Target, a DUF192 domain-containing protein from Methanohalophilus: MLLKVNGKMIARDVEMADNLLKRTRGLMFRMNILQDYAMFFSINKPCRFSIHMLFVPFFLDVFFLDSNYRITQIESLRPWLGFTRAKYATRYMVEMPAGSVEKFGLEVGQKMSLENTHS

Starting nanobody (VHH), numbered sequentially along the chain: EVQLLESGGGEVQPGGSLRLSCAASGFTFSDYAMSWYRQAPGKQREWVSTILTDGTTYYAESVKGRFTISRDNAKNTLYLQMSSLRAEDTAVYYCAKGEAPFFVLMIPDDSWGQGTLVTVKP

Predicted complex (target, then binder):
């Protein structure tokens, strides 16, 4: 899976998180993530929600997307204490390493696309 | 149709004990991390404790050693045993159902209880 914005690859290592991953154990022991990594979370029924960095020991860039994969909100969250709330009903959430926003010039209104690397 | 109903709040003297309960319905309780949060008047809601699906527990430093989170998956009930209560523990306590897409705990707006008030008298 590749994640792209405006034809530019922003992550090569995309993990898909749907309703199958309902545990917090994995977050407790992650000390870092790779530069070209993204977690792509699908929310079956678009909703508003809060997120908390209770067990995340590193900075994280978080992107809220609408049903058309458009970025509606961007948050850069600090370790352990980071907290934010989705302003709009959100269909997808993307988690990327800190600094991804500046590195790729990501802005609200841009459209993300997922490309399968295998058919 | 997620429902979380907190109970067991009340008035207690300093040093006292109280047990909160949260009855859960509308979802498979054993599949989710469950948390307690609290909010004192004029303050932001703060995390108190979380219990994972495998029974692993975590506590805010301010309550560690005094509060015990537990769950009974057969009864779909989350508990918070509070001991050695202090005036700063006075707050509305909320139960929350969490989802955890890898790096964060996500709590949808409809996955909070209505709260139960705990008052520690001076």

Nothing was measured experimentally; all structures and binding effects were computational predictions.

The first variant made the mutation L105Y in the binder's CDR3, where L105 shared a backbone hydrogen bond with target H52. As a result of L105Y, predicted affinity was lost, and the starting design remained the incumbent, the best so far. The variant could not be placed reliably on the target, so no contacts explained the loss.

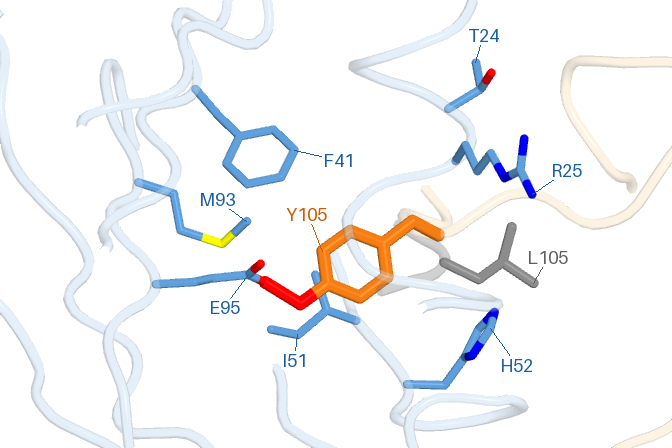
L105Y, with the old side chain in gray, the new one in orange, and target residues including I51, H52 and E95 in blue. Only one of the repeated predictions is pictured each time, with dashes for its possible hydrogen bonds; the text counts only contacts that most of the models share.

T50Y/L105Y paired that mutation with one in CDR2, where T50 grazed target F55. Versus the incumbent, the pair was predicted to bind far worse. Its binding geometry was uncertain. The drop exceeded that of L105Y alone, suggesting that a large ring at binder position 50 added a cost, at least in this combination.

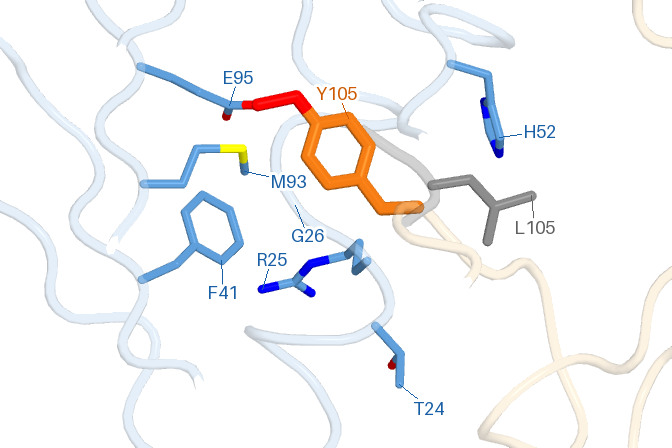
L105Y in the T50Y/L105Y variant, with target F41, H52, M93 and E95.

D31Q/M106W changed D31 in CDR1, which had no stable target contact, and M106 in CDR3, which lay against target F41, F49 and I51. With these mutations, the modelled complex seemed far more loosely bound, and no dependable pose emerged. A rigid indole may have fitted that hydrophobic patch less well than flexible methionine, but the two mutations were not separated.

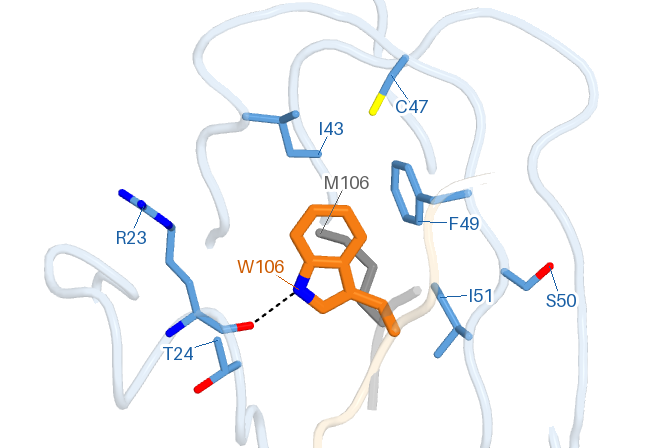
M106W, with target I43, F49 and I51.

L52Y/V104F replaced L52 in CDR2, then without a steady partner, and V104 in CDR3, which sat against target I51 and E95. As a result, much of the predicted affinity was lost. This variant also lacked a trustworthy pose. Crowding around the valine's site was plausible, though the tyrosine could have contributed.

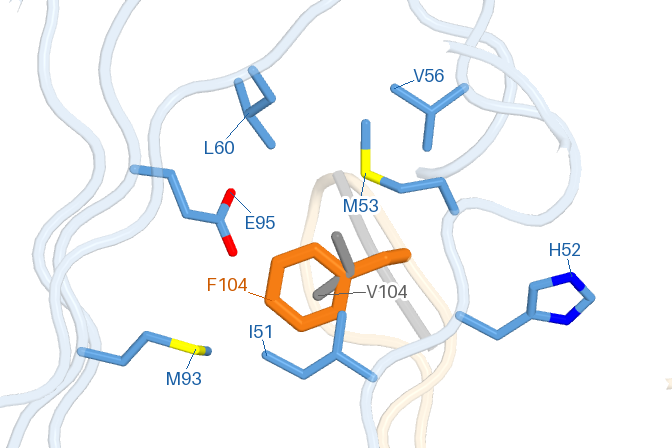
V104F, with target I51, M53, L60, M93 and E95.

D31W/P101I altered the binder's non-contacting D31 and the CDR3 proline that rested on target F41. Versus the incumbent, it was predicted to bind about equally well, and it was not kept. W31 found no lasting partner, while I101 retained target F41 and reached M93. The added hydrophobic contact apparently brought no net benefit.

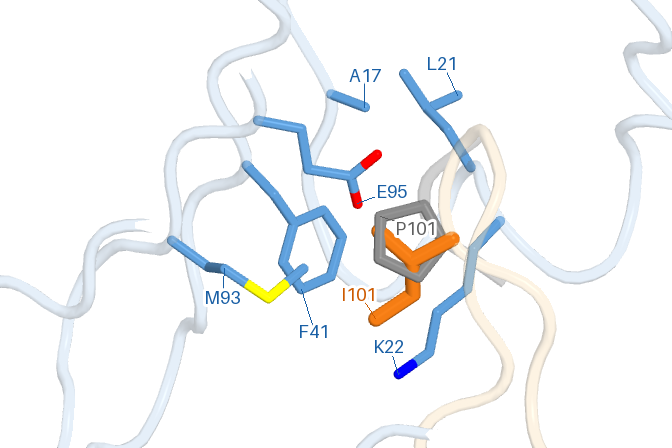
P101I, with target F41 and M93.

F102G removed a CDR3 ring that lay against target A17 and M39, at a position whose backbone hydrogen-bonded to that of target L27. With F102G, the modelled complex seemed more tightly bound, and the variant became the incumbent. G102 only brushed target A17, L27, M39 and E95, so its contacts did not account for the gain. Removing the ring may have relieved strain, or glycine's backbone freedom may have helped neighbouring residues settle.

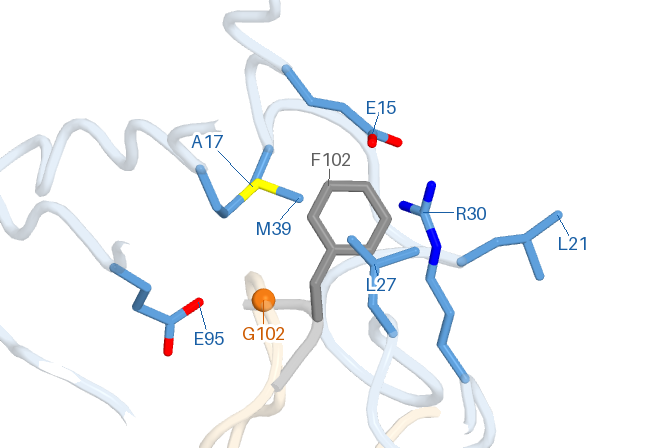
F102G, with target A17, L27, M39 and E95.

A100I/P101A was made on the F102G background, where CDR3 residues A100 and P101 touched target R23 and F41, respectively. As a result of the pair, predicted affinity was gained, and both mutations were carried forward. I100 now met target T24 and F55, while A101 kept the contact with target F41. Isoleucine could have buried more nonpolar surface, and losing proline could have relaxed the loop; neither effect was isolated.

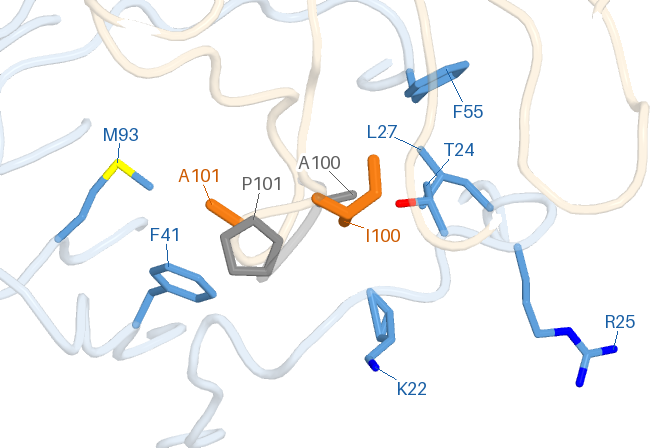
A100I/P101A, with target T24, F41 and F55.

I100L/A101M changed the same two binder residues, with I100 on target T24 and F55 and A101 on target F41. Versus the incumbent, it was predicted to bind worse. L100 kept target F55 but lost T24, M101 added target M93, and the pose shifted. Binder F103 also exchanged its contact with target Y37 for one with V56. The altered branching or the longer methionine may have pushed the loop into a poorer position.

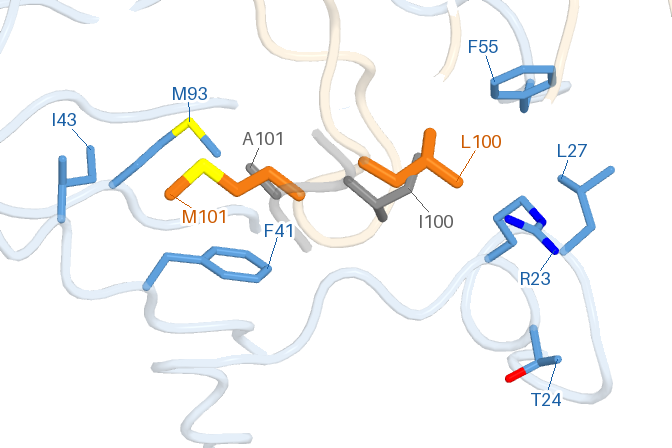
I100L/A101M, with target T24, F41, F55 and M93.

L52N/D109E replaced binder L52, by then in light contact with target T24, R25 and F55, and CDR3 residue D109. The aspartate lay against target R48, shared a backbone hydrogen bond with it, and formed a salt bridge to target R85. With both mutations, the modelled complex seemed about as tightly bound, and the incumbent stayed. N52 had no stable contact, and E109 preserved both interactions with target R48 but lost the salt bridge. That charge pair therefore appeared dispensable, unless the two changes offset each other.

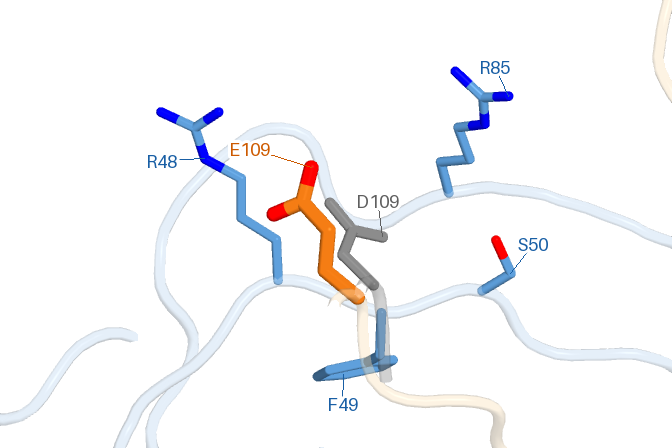
D109E, with target R48 and R85.

L52T/V104R changed the same lightly engaged leucine along with binder V104, which was nestled against target I51, M93 and E95. As a result, predicted affinity fell sharply. T52 only skimmed target F55, while R104 touched target I51 and E95, formed a salt bridge with the latter, and lost M93. Fitting a long, charged side chain into a largely hydrophobic site probably cost more than the salt bridge returned, although the threonine's share was unknown.

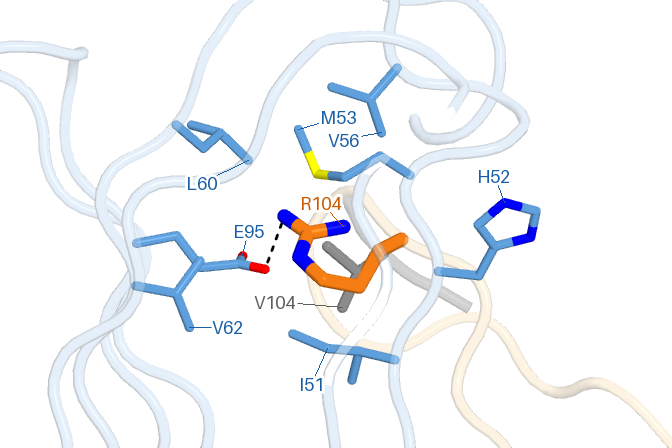
V104R, with target I51, M53, L60 and E95.

D31E/A33P lay in CDR1. In the current incumbent, D31 touched target K22 and formed a salt bridge with it, whereas A33 had no steady contact. Versus that incumbent, the pair was predicted to bind better, and it took over. Neither new residue held a stable target contact, and binder F103 lost target M39, so the contacts left the gain unexplained. Proline might have stiffened CDR1 in a useful shape, but it was not tested alone.

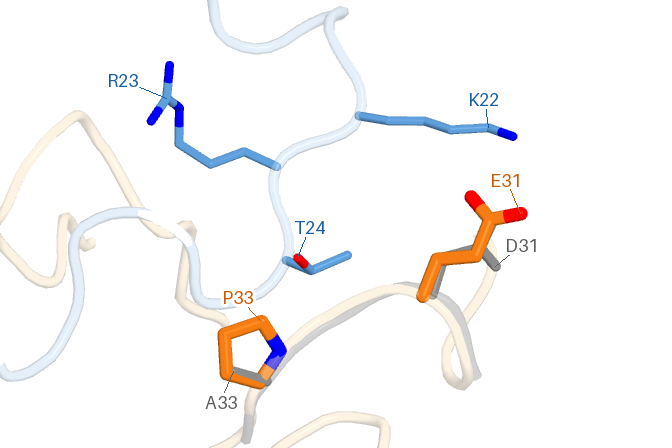
D31E/A33P, with target K22, R23 and T24.

E99R/F103Y changed two CDR3 residues. E99 was just within reach of target N19. F103 occupied a pocket lined by target L27, R30, I33, Y37, F58, L60 and E95, and its backbone hydrogen-bonded to that glutamate. With these mutations, the modelled complex seemed much more loosely bound.

R99 grazed target L20. Y103 lost target R30, I33 and Y37, met M28 and V56, and gained hydrogen bonds to the target backbone at L27 and L54. Its neighbours also added contacts, but binder Y37 lost its hydrogen bond to target H52, and binder W47 and Y58 parted from target L54 and F29, respectively. The hydroxyl may have redirected the ring and disturbed the wider interface, though a cost from E99R could not be excluded.

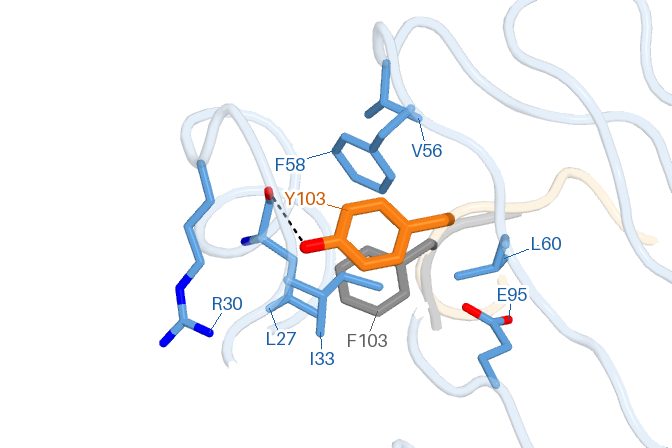
F103Y, with target L27, R30, I33, V56, F58 and L60.

L105Y was next made on this later incumbent, where L105 still shared its backbone hydrogen bond with target H52. As a result of the mutation, predicted affinity was essentially neither gained nor lost, and leucine was retained. Y105 kept the bond and leaned on target L54. Binder F103 regained target M39 and the backbone of binder V104 bonded to target E95, while binder M106 lost target I43. A backbone bond can survive a change of side chain, but the earlier loss with this mutation suggested that tolerance depended on the surrounding loops.

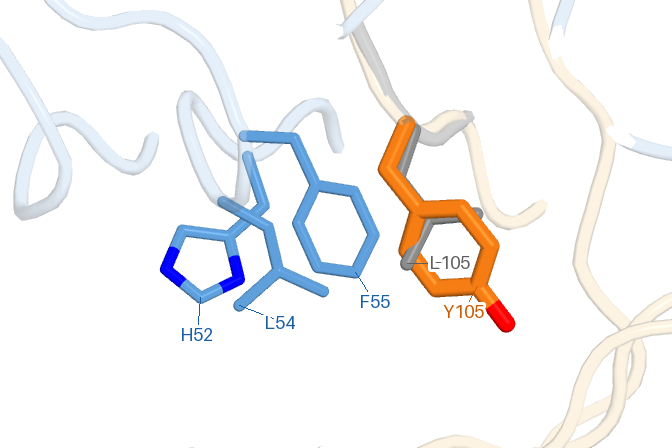
L105Y, with target H52, L54 and F55.

L52Y alone replaced the CDR2 leucine, which now sat against target M28 and F55. Versus the incumbent, it was predicted to bind worse. Y52 held target F55 but not M28. Binder I100 also lost target M28 and binder Y58 lost target F29, although binder F103 picked up target V56. Since the smaller asparagine had been tolerated in an earlier pair, excess bulk against this target loop seemed likelier than a strict need for leucine.

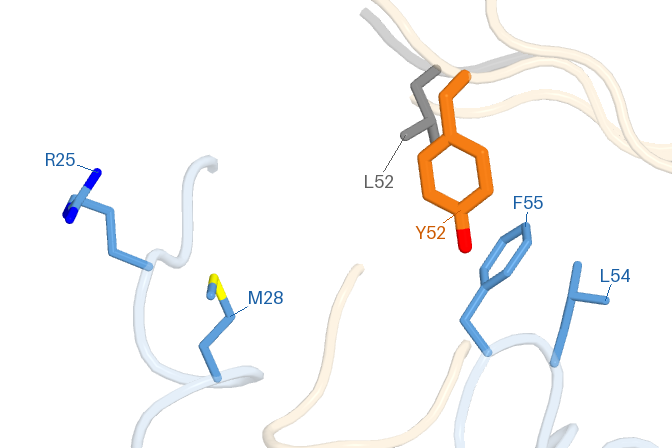
L52Y, with target R25, M28 and F55.

V104W enlarged the CDR3 valine that rested on target I51 and M93. With V104W, the modelled complex seemed far more loosely bound. W104 kept those partners, added target M53, L60, V62 and E95, and hydrogen-bonded to the glutamate. Elsewhere, binder Y37 lost its hydrogen bond to target H52, binder D54 its salt bridge to target R25, and binder Y58 its contact with target F29. The indole probably gained its local contacts by levering the rest of the nanobody out of place, consistent with the large losses in the variants carrying V104F and V104R.

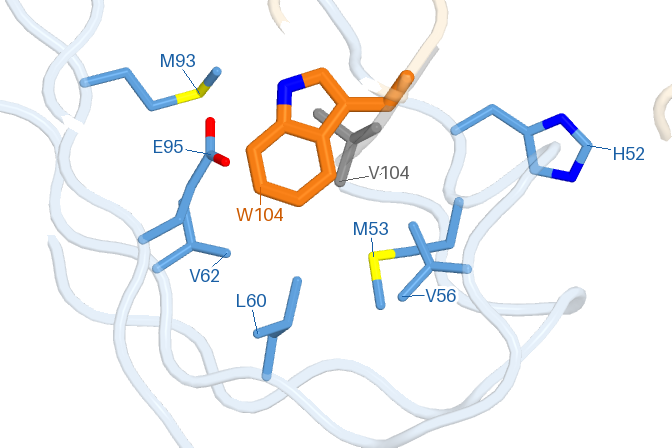
V104W, with target M53, L60, V62, M93 and E95.

F103G/L105Y removed the binder ring from the pocket around target L27, I33, F58 and L60, and replaced the leucine whose backbone paired with target H52. As a result, predicted affinity was lost. G103 kept only its backbone hydrogen bond to target E95. Y105 retained its backbone bond and lay against target H52 and F55, while binder M106 lost target I43. Because L105Y alone had been neutral on this incumbent, the emptied pocket was the likely cause.

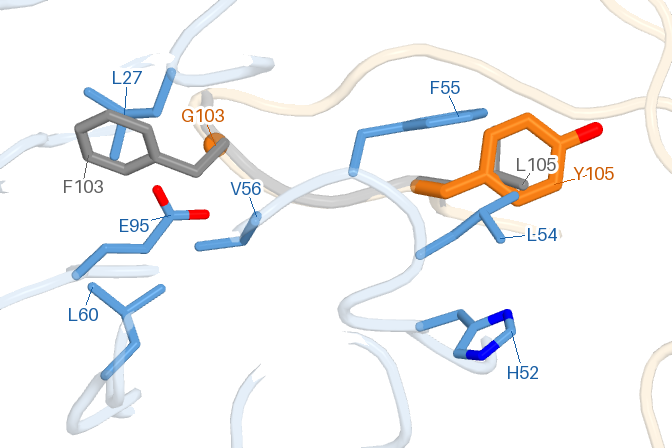
F103G/L105Y, with target L27, H52, F55, L60 and E95.

The best design overall carried D31E/A33P/A100I/P101A/F102G. It had a confidently modelled interface and was predicted to bind far better than the start.

Final sequence: EVQLLESGGGEVQPGGSLRLSCAASGFTFSEYPMSWYRQAPGKQREWVSTILTDGTTYYAESVKGRFTISRDNAKNTLYLQMSSLRAEDTAVYYCAKGEIAGFVLMIPDDSWGQGTLVTVKP

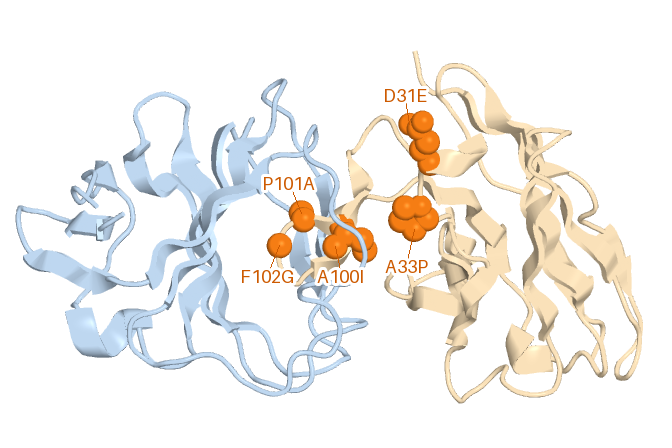
The whole final complex, with the target in pale blue, the binder in pale orange, and side chains that differ from the start as orange spheres.

The predictions favored a binder whose CDR3 ran alongside a target strand, with L105, I107 and D109 making backbone hydrogen bonds to target H52, S50 and R48, respectively. Hydrophobic side chains appeared to anchor it: phenylalanine at 103 in the pocket around target L27, I33, F58 and L60, a compact valine at 104 against target I51 and M93, and a flexible methionine at 106 over target I43, F49 and I51. Just before these anchors, the preferred combination was isoleucine at 100, alanine at 101 and glycine at 102. In CDR1, E31 and P33 were favored together despite having no steady target contact.

The favored interface also drew on the framework and CDR2. Binder Y37 and W47 met target H52, binder W47 and T50 covered target L54, binder L52 and Y58 lay on target F55, and binder D54 and T56 gave target R25 polar partners. The predictions argued most clearly against bulk at binder position 104, and also against tyrosine at 52 and removal of the ring at 103. T50Y, F103Y, V104R and M106W were disfavored too, though only tested in pairs. Extra local contacts were not predicted to pay when they came at the expense of the framework and CDR2 interactions.